Designing a minibinder against a Rhodococcus MPT63-like protein

The surface that the binder covers is mostly loops, with one short helical stretch and a mix of polar and nonpolar side chains. It belongs to the target, an MPT63-like domain-containing protein from Rhodococcus, of which this sequence may be one domain.

Target: MKRTLIPTVLVALALTAACTSTSTPETATLGGGDSPATSAPAEGGSSGGSDAPAAAGSALTIDSNGATREVTIEGYGPATPAQYGLPATGELVQVTVTIRGIEGTTQLNPLYFTARAEDGTSYQAALGAIDGQLDVGTVPAGDVIRGAVAFDVTGAPVQSIRYTDELGGQLGTWNVQ

Starting binder, 74 residues: NDFYENEKPYQKLIKRTKKKYGKFGAKILRKQIYRFLGFSEDDYDDLEEIYEKYGDDDDEDLKQYFKELKKKLQ

Folding the sequences together gives this model.
Amino acid sequence: MKRTLIPTVLVALALTAACTSTSTPETATLGGGDSPATSAPAEGGSSGGSDAPAAAGSALTIDSNGATREVTIEGYGPATPAQYGLPATGELVQVTVTIRGIEGTTQLNPLYFTARAEDGTSYQAALGAIDGQLDVGTVPAGDVIRGAVAFDVTGAPVQSIRYTDELGGQLGTWNVQ
Amino acid sequence: NDFYENEKPYQKLIKRTKKKYGKFGAKILRKQIYRFLGFSEDDYDDLEEIYEKYGDDDDEDLKQYFKELKKKLQ
Repeated sequence: MKRTLIPTVLVALALTAACTSTSTPETATLGGGDSPATSAPAEGGSSGGSDAPAAAGSALTIDSNGATREVTIEGYGPATPAQYGLPATGELVQVTVTIRGIEGTTQLNPLYFTARAEDGTSYQAALGAIDGQLDVGTVPAGDVIRGAVAFDVTGAPVQSIRYTDELGGQLGTWNVQ
Repeated sequence: NDFYENEKPYQKLIKRTKKKYGKFGAKILRKQIYRFLGFSEDDYDDLEEIYEKYGDDDDEDLKQYFKELKKKLQ
């Protein structure tokens, strides 16, 4: 039994010492991490940044789940409520979604679109809130479907629209303005 | 909002949504209805238990479900 009574120090550590550990990334990354920076520069190909949302109205080509389609989101603005739909609690807004099938069969559902505010709030599609809502169905190769998706904005204003597959995997994001 | 006086449009909306968007979509719509009616999110699980208690979306079950919702609003 090792009783090195050294409570005193408490000193920190910055983990410095193994114990508990864990402290400040002390791990000096030894290796490559620290190195060399040379490589970074210059890639003319920054096309790999799929992190930024696409501009409103731009088309994204998306290949997922055995189908390829081109998706455009545009026309963000106030929506007219359906006469017999559930009334909005906040501001009812909509976007227009166009999906063009390129290869395979694309599944279509308004619930694949989520509005997002800058503060991280998400709004699901407001089902039945508008007439002309995007239908559930499929978009075969060579076909084009267009419809609206509405959102009941009860909190922070919408900044972007996120498109997902049926498993929730993120496929694309557009700014609304 | 005519929910308290005329629940029939909302029953129809729930049935149509389940037919079109499945059980998942109907659950989302029910939560949108709860928010519209002013229920706290803390109550949503209890409200869903009321829905499951009646077990089916036929007209009589939905009528009982809305009767229980109206009771909780009072």

All structures and outcomes are computed rather than measured, with each effect inferred by comparing predicted interfaces. Every variant is built from and judged against the working design, the best binder so far.

1. Problem: Give a verdict on G25A, I28V and F36Y together: is predicted binding tighter, looser or the same? Solution: Tighter, so this becomes the working design. The starting binder has no reliable placement, but now its second helix settles on the target. Val28 rests on target Leu111, Gln124 and Leu127, Tyr36 lies against Leu86 and Pro87, and Ala25 grazes Leu111 and Leu127. Nonpolar surfaces plausibly suit these leucines, though no swap can be credited alone.

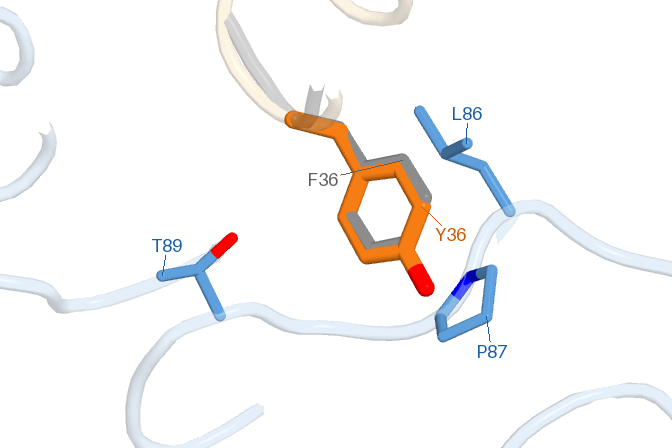
F36Y near target Leu86 and Pro87, with the old binder overlaid on the new pose: old side chain gray, new orange, target residues blue. Throughout, dashed lines are the polar contacts of just the one model drawn; the text counts only contacts that most of the models share.

2. Problem: Is predicted binding diminished in the Q32Y variant? Solution: Yes, greatly, and the working design stays. Gln32, in the binder's second helix, hydrogen-bonds to the backbone of target Ala125 and Leu127; with tyrosine, no dependable pose emerges. A slim amide can both donate and accept hydrogen bonds, a role the bulky ring probably cannot fill here.

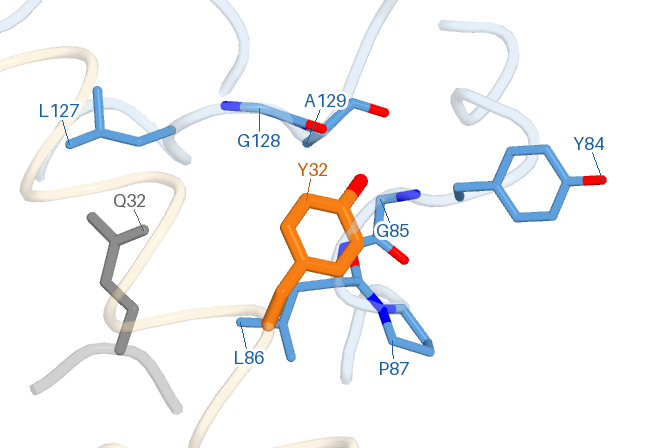
Q32Y overlaid on the earlier pose, near target Leu86, Leu127 and Gly128.

3. Problem: Is R35F with F39L a predicted upgrade? Solution: No, a downgrade, and both are dropped. Binder Arg35, in the second helix, only brushes target Val11, while Phe39 in the following loop has no stable contact. The variant's placement becomes uncertain, which such sparse contacts do not explain.

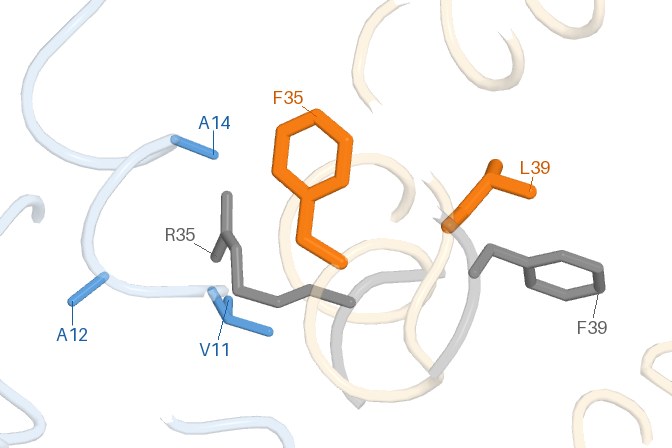
R35F and F39L, with target Val11, Ala12 and Ala14.

4. Problem: Sort R16W with Y36M into one of three predicted bins: stronger binder, weaker binder or no change. Solution: Weaker binder, so neither is kept. Arg16, in the binder's first helix, skims target Tyr84, and Tyr36 covers target Leu86 and Pro87. The variant has no trustworthy pose. Flexible methionine may replace a flat ring poorly, but the bulky tryptophan could also be responsible.

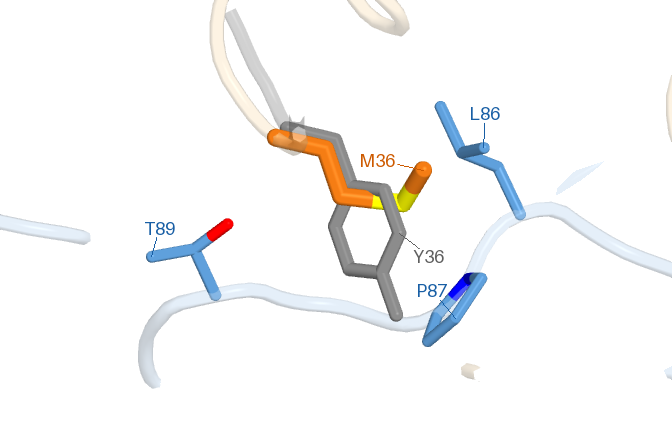
Y36M beside target Leu86, Pro87 and Thr89.

5. Problem: After V28A, R35K and Y36N, is the binder expected to bind more or less avidly? Solution: Less avidly, it seems, and the working design stands. No reliable pose remains. Alanine offers less surface than binder Val28 to target Leu111 and Leu127, and asparagine puts a polar group where Tyr36 meets target Leu86 and Pro87. Either could matter; R35K keeps the charge at a marginal contact.

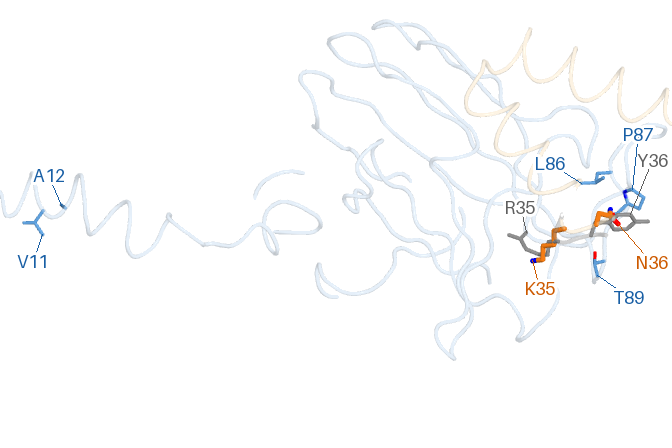
Y36N and R35K, with target Val11, Leu86 and Pro87.

6. Problem: Does Y21T with A25G give tighter, looser or the same predicted binding? Solution: Tighter, and both carry forward. Tyr21, in the binder's first helix, lies against target Pro110, Asp135 and Val136 and hydrogen-bonds to Gln133; threonine keeps only Val136. Restored Gly25 grazes the same leucines as alanine. The pose shifts, bringing binder Lys12 against target Tyr84 and binder Lys20 against target Asp135. Smaller residues may let the helices seat better.

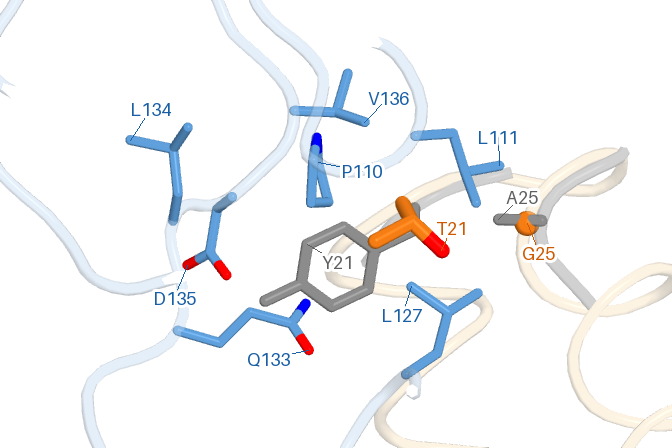
Y21T and A25G, near target Pro110, Leu111, Leu127 and Val136.

7. Problem: Is predicted binding diminished in the variant with E41S and D42W? Solution: Yes, sharply, so both are discarded. Neither acidic residue, in the binder's third helix, holds a lasting target contact, yet the variant has no dependable placement. The contacts offer no explanation.

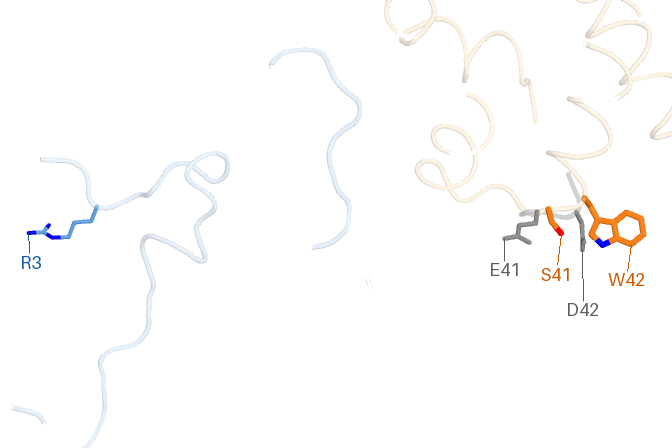
E41S and D42W, with target Arg3.

8. Problem: Is Y36F with D46E a predicted upgrade? Solution: No, more of a sidegrade, and the working design is unchanged. Binder Phe36 covers target Leu86 and Pro87 as tyrosine does, while position 46 in the third helix has no steady contact either way. The ring probably does the work, with the hydroxyl dispensable.

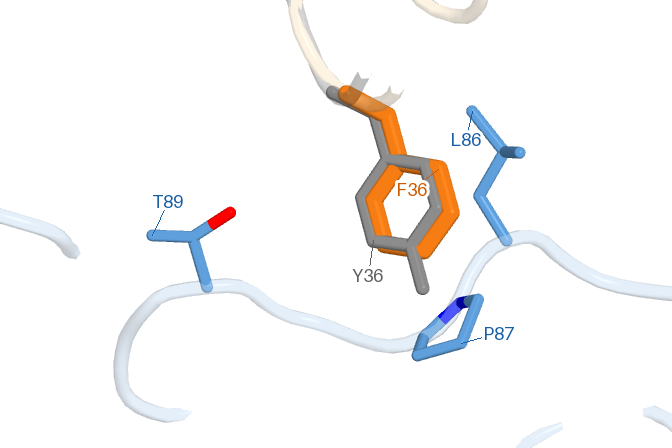
Y36F beside target Leu86, Pro87 and Thr89.

9. Problem: Which predicted bin fits L29N with D42E: stronger binder, weaker binder or no change? Solution: Weaker binder; neither is retained. Like leucine, Asn29 in the binder's second helix touches target Leu127, and it adds a hydrogen bond to that backbone. Binder Arg16 also bonds to the backbone of target Gly128, while position 42 stays uninvolved. However, binder Leu13 loses target Gly85, Thr21 loses target Val136, and Gln32 loses its bond to target Gln124. These losses apparently outweigh the new bonds.

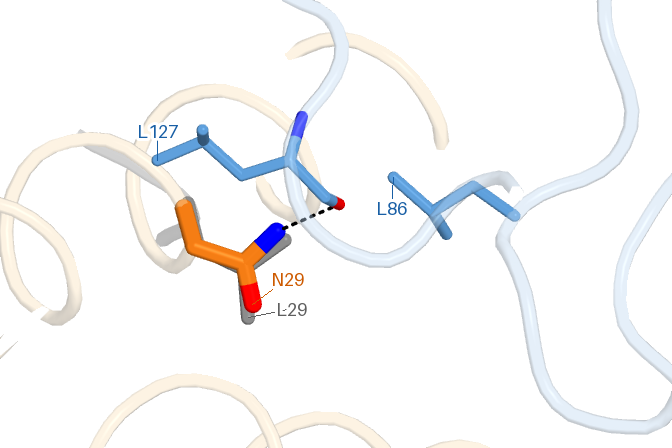
L29N near target Leu86 and Leu127.

10. Problem: After T17V, is the binder expected to bind more or less avidly? Solution: More avidly, it seems, and valine joins the working design. Both residues, in the binder's first helix, rest on target Leu127. Exchanging a hydroxyl for a methyl preserves the shape and likely suits that greasy neighbor better. Binder Arg16 also gains a hydrogen bond to the backbone of target Gly128, and binder Lys20 a salt bridge to target Asp135.

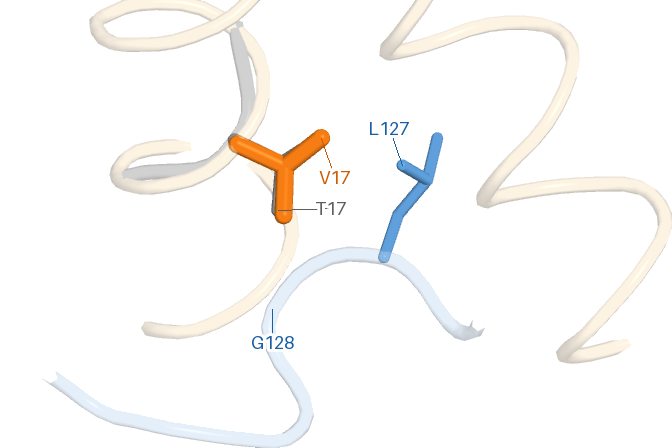
T17V near target Leu127 and Gly128, with the old binder overlaid on the new pose.

11. Problem: Give a verdict on L29I with K53Q: tighter, looser or the same predicted binding? Solution: Much looser, and both are set aside. Binder Ile29 still meets target Leu127, and position 53 in the third helix makes no steady contact before or after. The contacts leave the drop unexplained, though leucine's particular shape may matter, since both variants replacing it fare worse.

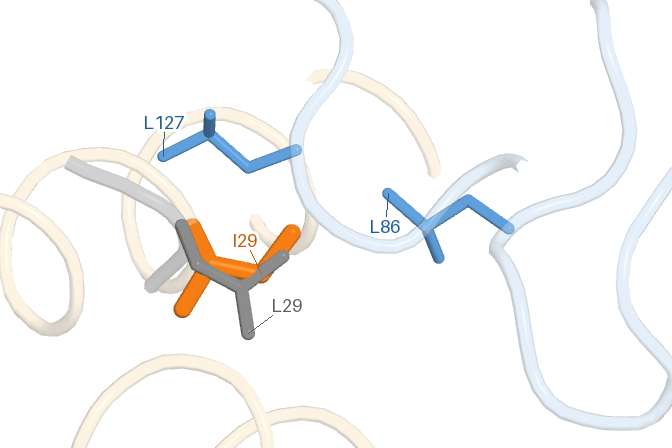
L29I near target Leu86 and Leu127.

12. Problem: Is predicted binding diminished in the variant with K23Q and E52Q? Solution: Yes, diminished, so the working design stays. These swaps remove charges from the binder's second and third helices. Neither position engages the target consistently in either form, so the cause is unclear.

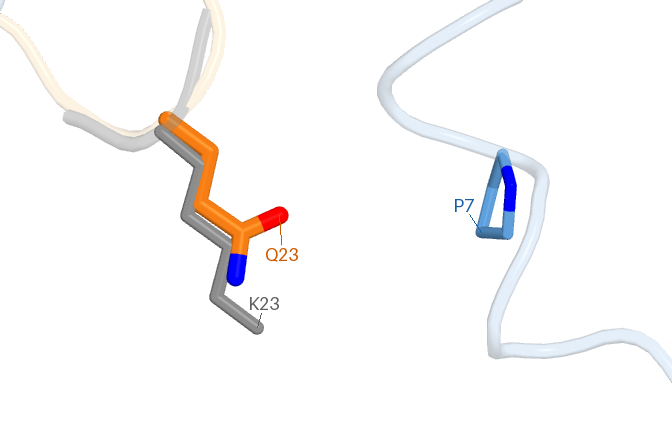
K23Q, with target Pro7.

13. Problem: Is R16M with Q64M a predicted upgrade? Solution: Yes, an upgrade, and both are adopted. Binder Met16 trades arginine's hydrogen bond to the backbone of target Gly128 for packing against that residue. Glycine leaves its backbone open, which a flexible nonpolar chain may cover well. Position 64, in the fourth helix, makes no stable contact, but its contribution cannot be separated.

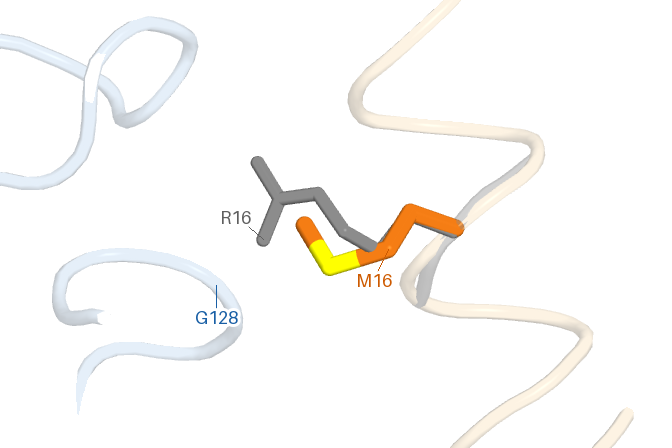
R16M near target Gly128, with the old binder overlaid on the new pose.

14. Problem: Sort F24K by prediction: stronger binder, weaker binder or no change. Solution: A far weaker binder, so phenylalanine stays. Phe24, early in the binder's second helix, leans on Leu111 in the target's short helix; lysine loses that contact. A charged chain that favors water is probably a poor substitute for this hydrophobic ring.

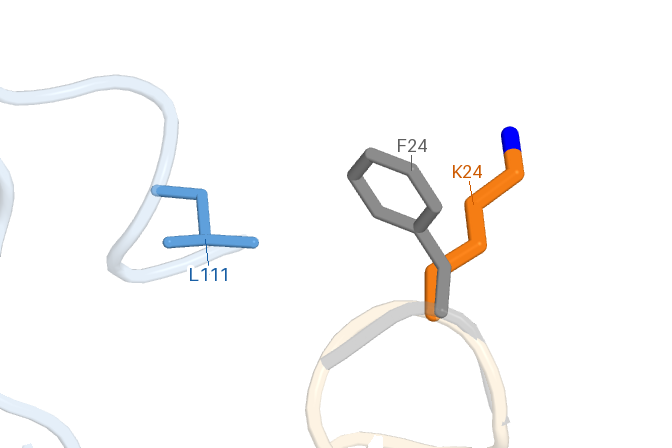
F24K near target Leu111.

15. Problem: After P9W and K20R, is the binder expected to bind more or less avidly? Solution: More avidly, it seems, and both first-helix swaps carry forward. Binder Trp9 keeps proline's contact with target Tyr84, reaches Pro87, and hydrogen-bonds to the backbone of Tyr84 and Gly85. Binder Arg20 keeps lysine's salt bridge to target Asp135 and main-chain bond to Val136, adding packing on Gln133 and bonds to the backbone of Asp131 and Gln133. Binder Phe3 replaces Tyr10 against target Leu86, and binder Lys8 packs against and bonds to target Tyr84. The broad indole and arginine's extra hydrogen-bond donors both plausibly suit these loops, though neither is tested alone.

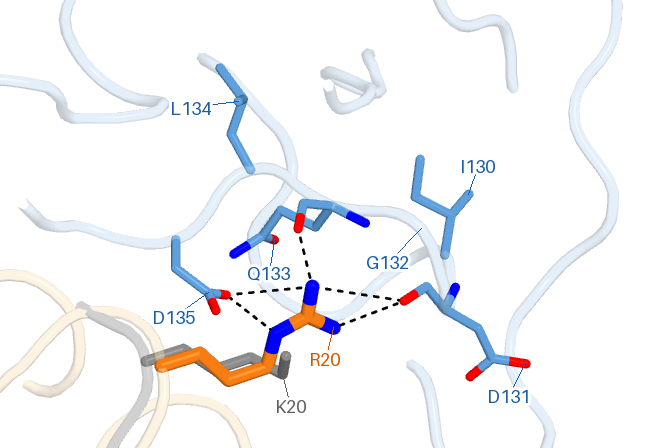
K20R beside target Asp131, Gln133 and Asp135.

16. Problem: Do L13E, R20N and T21D give tighter, looser or the same predicted binding? Solution: Much looser, and none is kept. The variant has no reliable pose. Glutamate puts charge where binder Leu13 covers target Gly85, Leu86 and Gly128. Asparagine lacks binder Arg20's reach and charge, and aspartate replaces binder Thr21 against target Val136, next to acidic Asp135. Any of these could contribute.

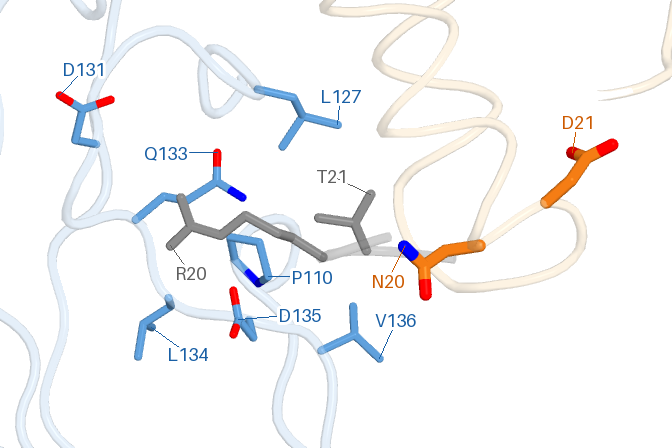
R20N and T21D overlaid on the earlier pose, near target Asp131, Gln133, Asp135 and Val136.

The best design is variant 15, which has a confidently modelled interface and is predicted to bind far better than the start.

Final binder: NDFYENEKWYQKLIKMVKKRTGKFGAKVLRKQIYRYLGFSEDDYDDLEEIYEKYGDDDDEDLKMYFKELKKKLQ

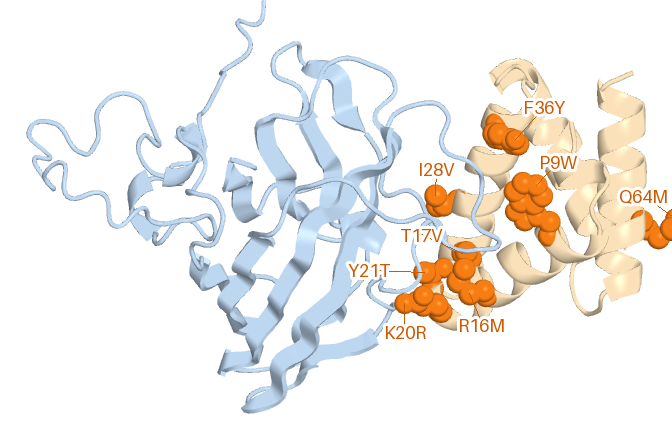
The final complex, target pale blue and binder pale orange, with side chains that differ from the start as orange spheres.

For this target, the predictions favor nonpolar packing from the binder's first two helices. Binder Phe24 and Val28 cover target Leu111, Val17 and Val28 meet target Leu127, and Met16 lies on target Gly128. Binder Phe3, Leu13, Ile33 and an aromatic ring at 36 gather around target Leu86, while Trp9, Lys8 and Lys12 engage target Tyr84.

The favored polar anchors are binder Gln32, bonding to target Gln124 and nearby backbone, and binder Arg20, pairing with target Asp135 and its loop beside a compact Thr21. The single swaps argue against a bulky ring at 32, a charge at 24 and a hydroxyl at 17. Combined swaps suggest, less firmly, keeping Leu29 and avoiding acids at 13 and 21 or nonaromatic residues at 36. Even positions without steady target contacts call for care, since changing them can lower predicted binding.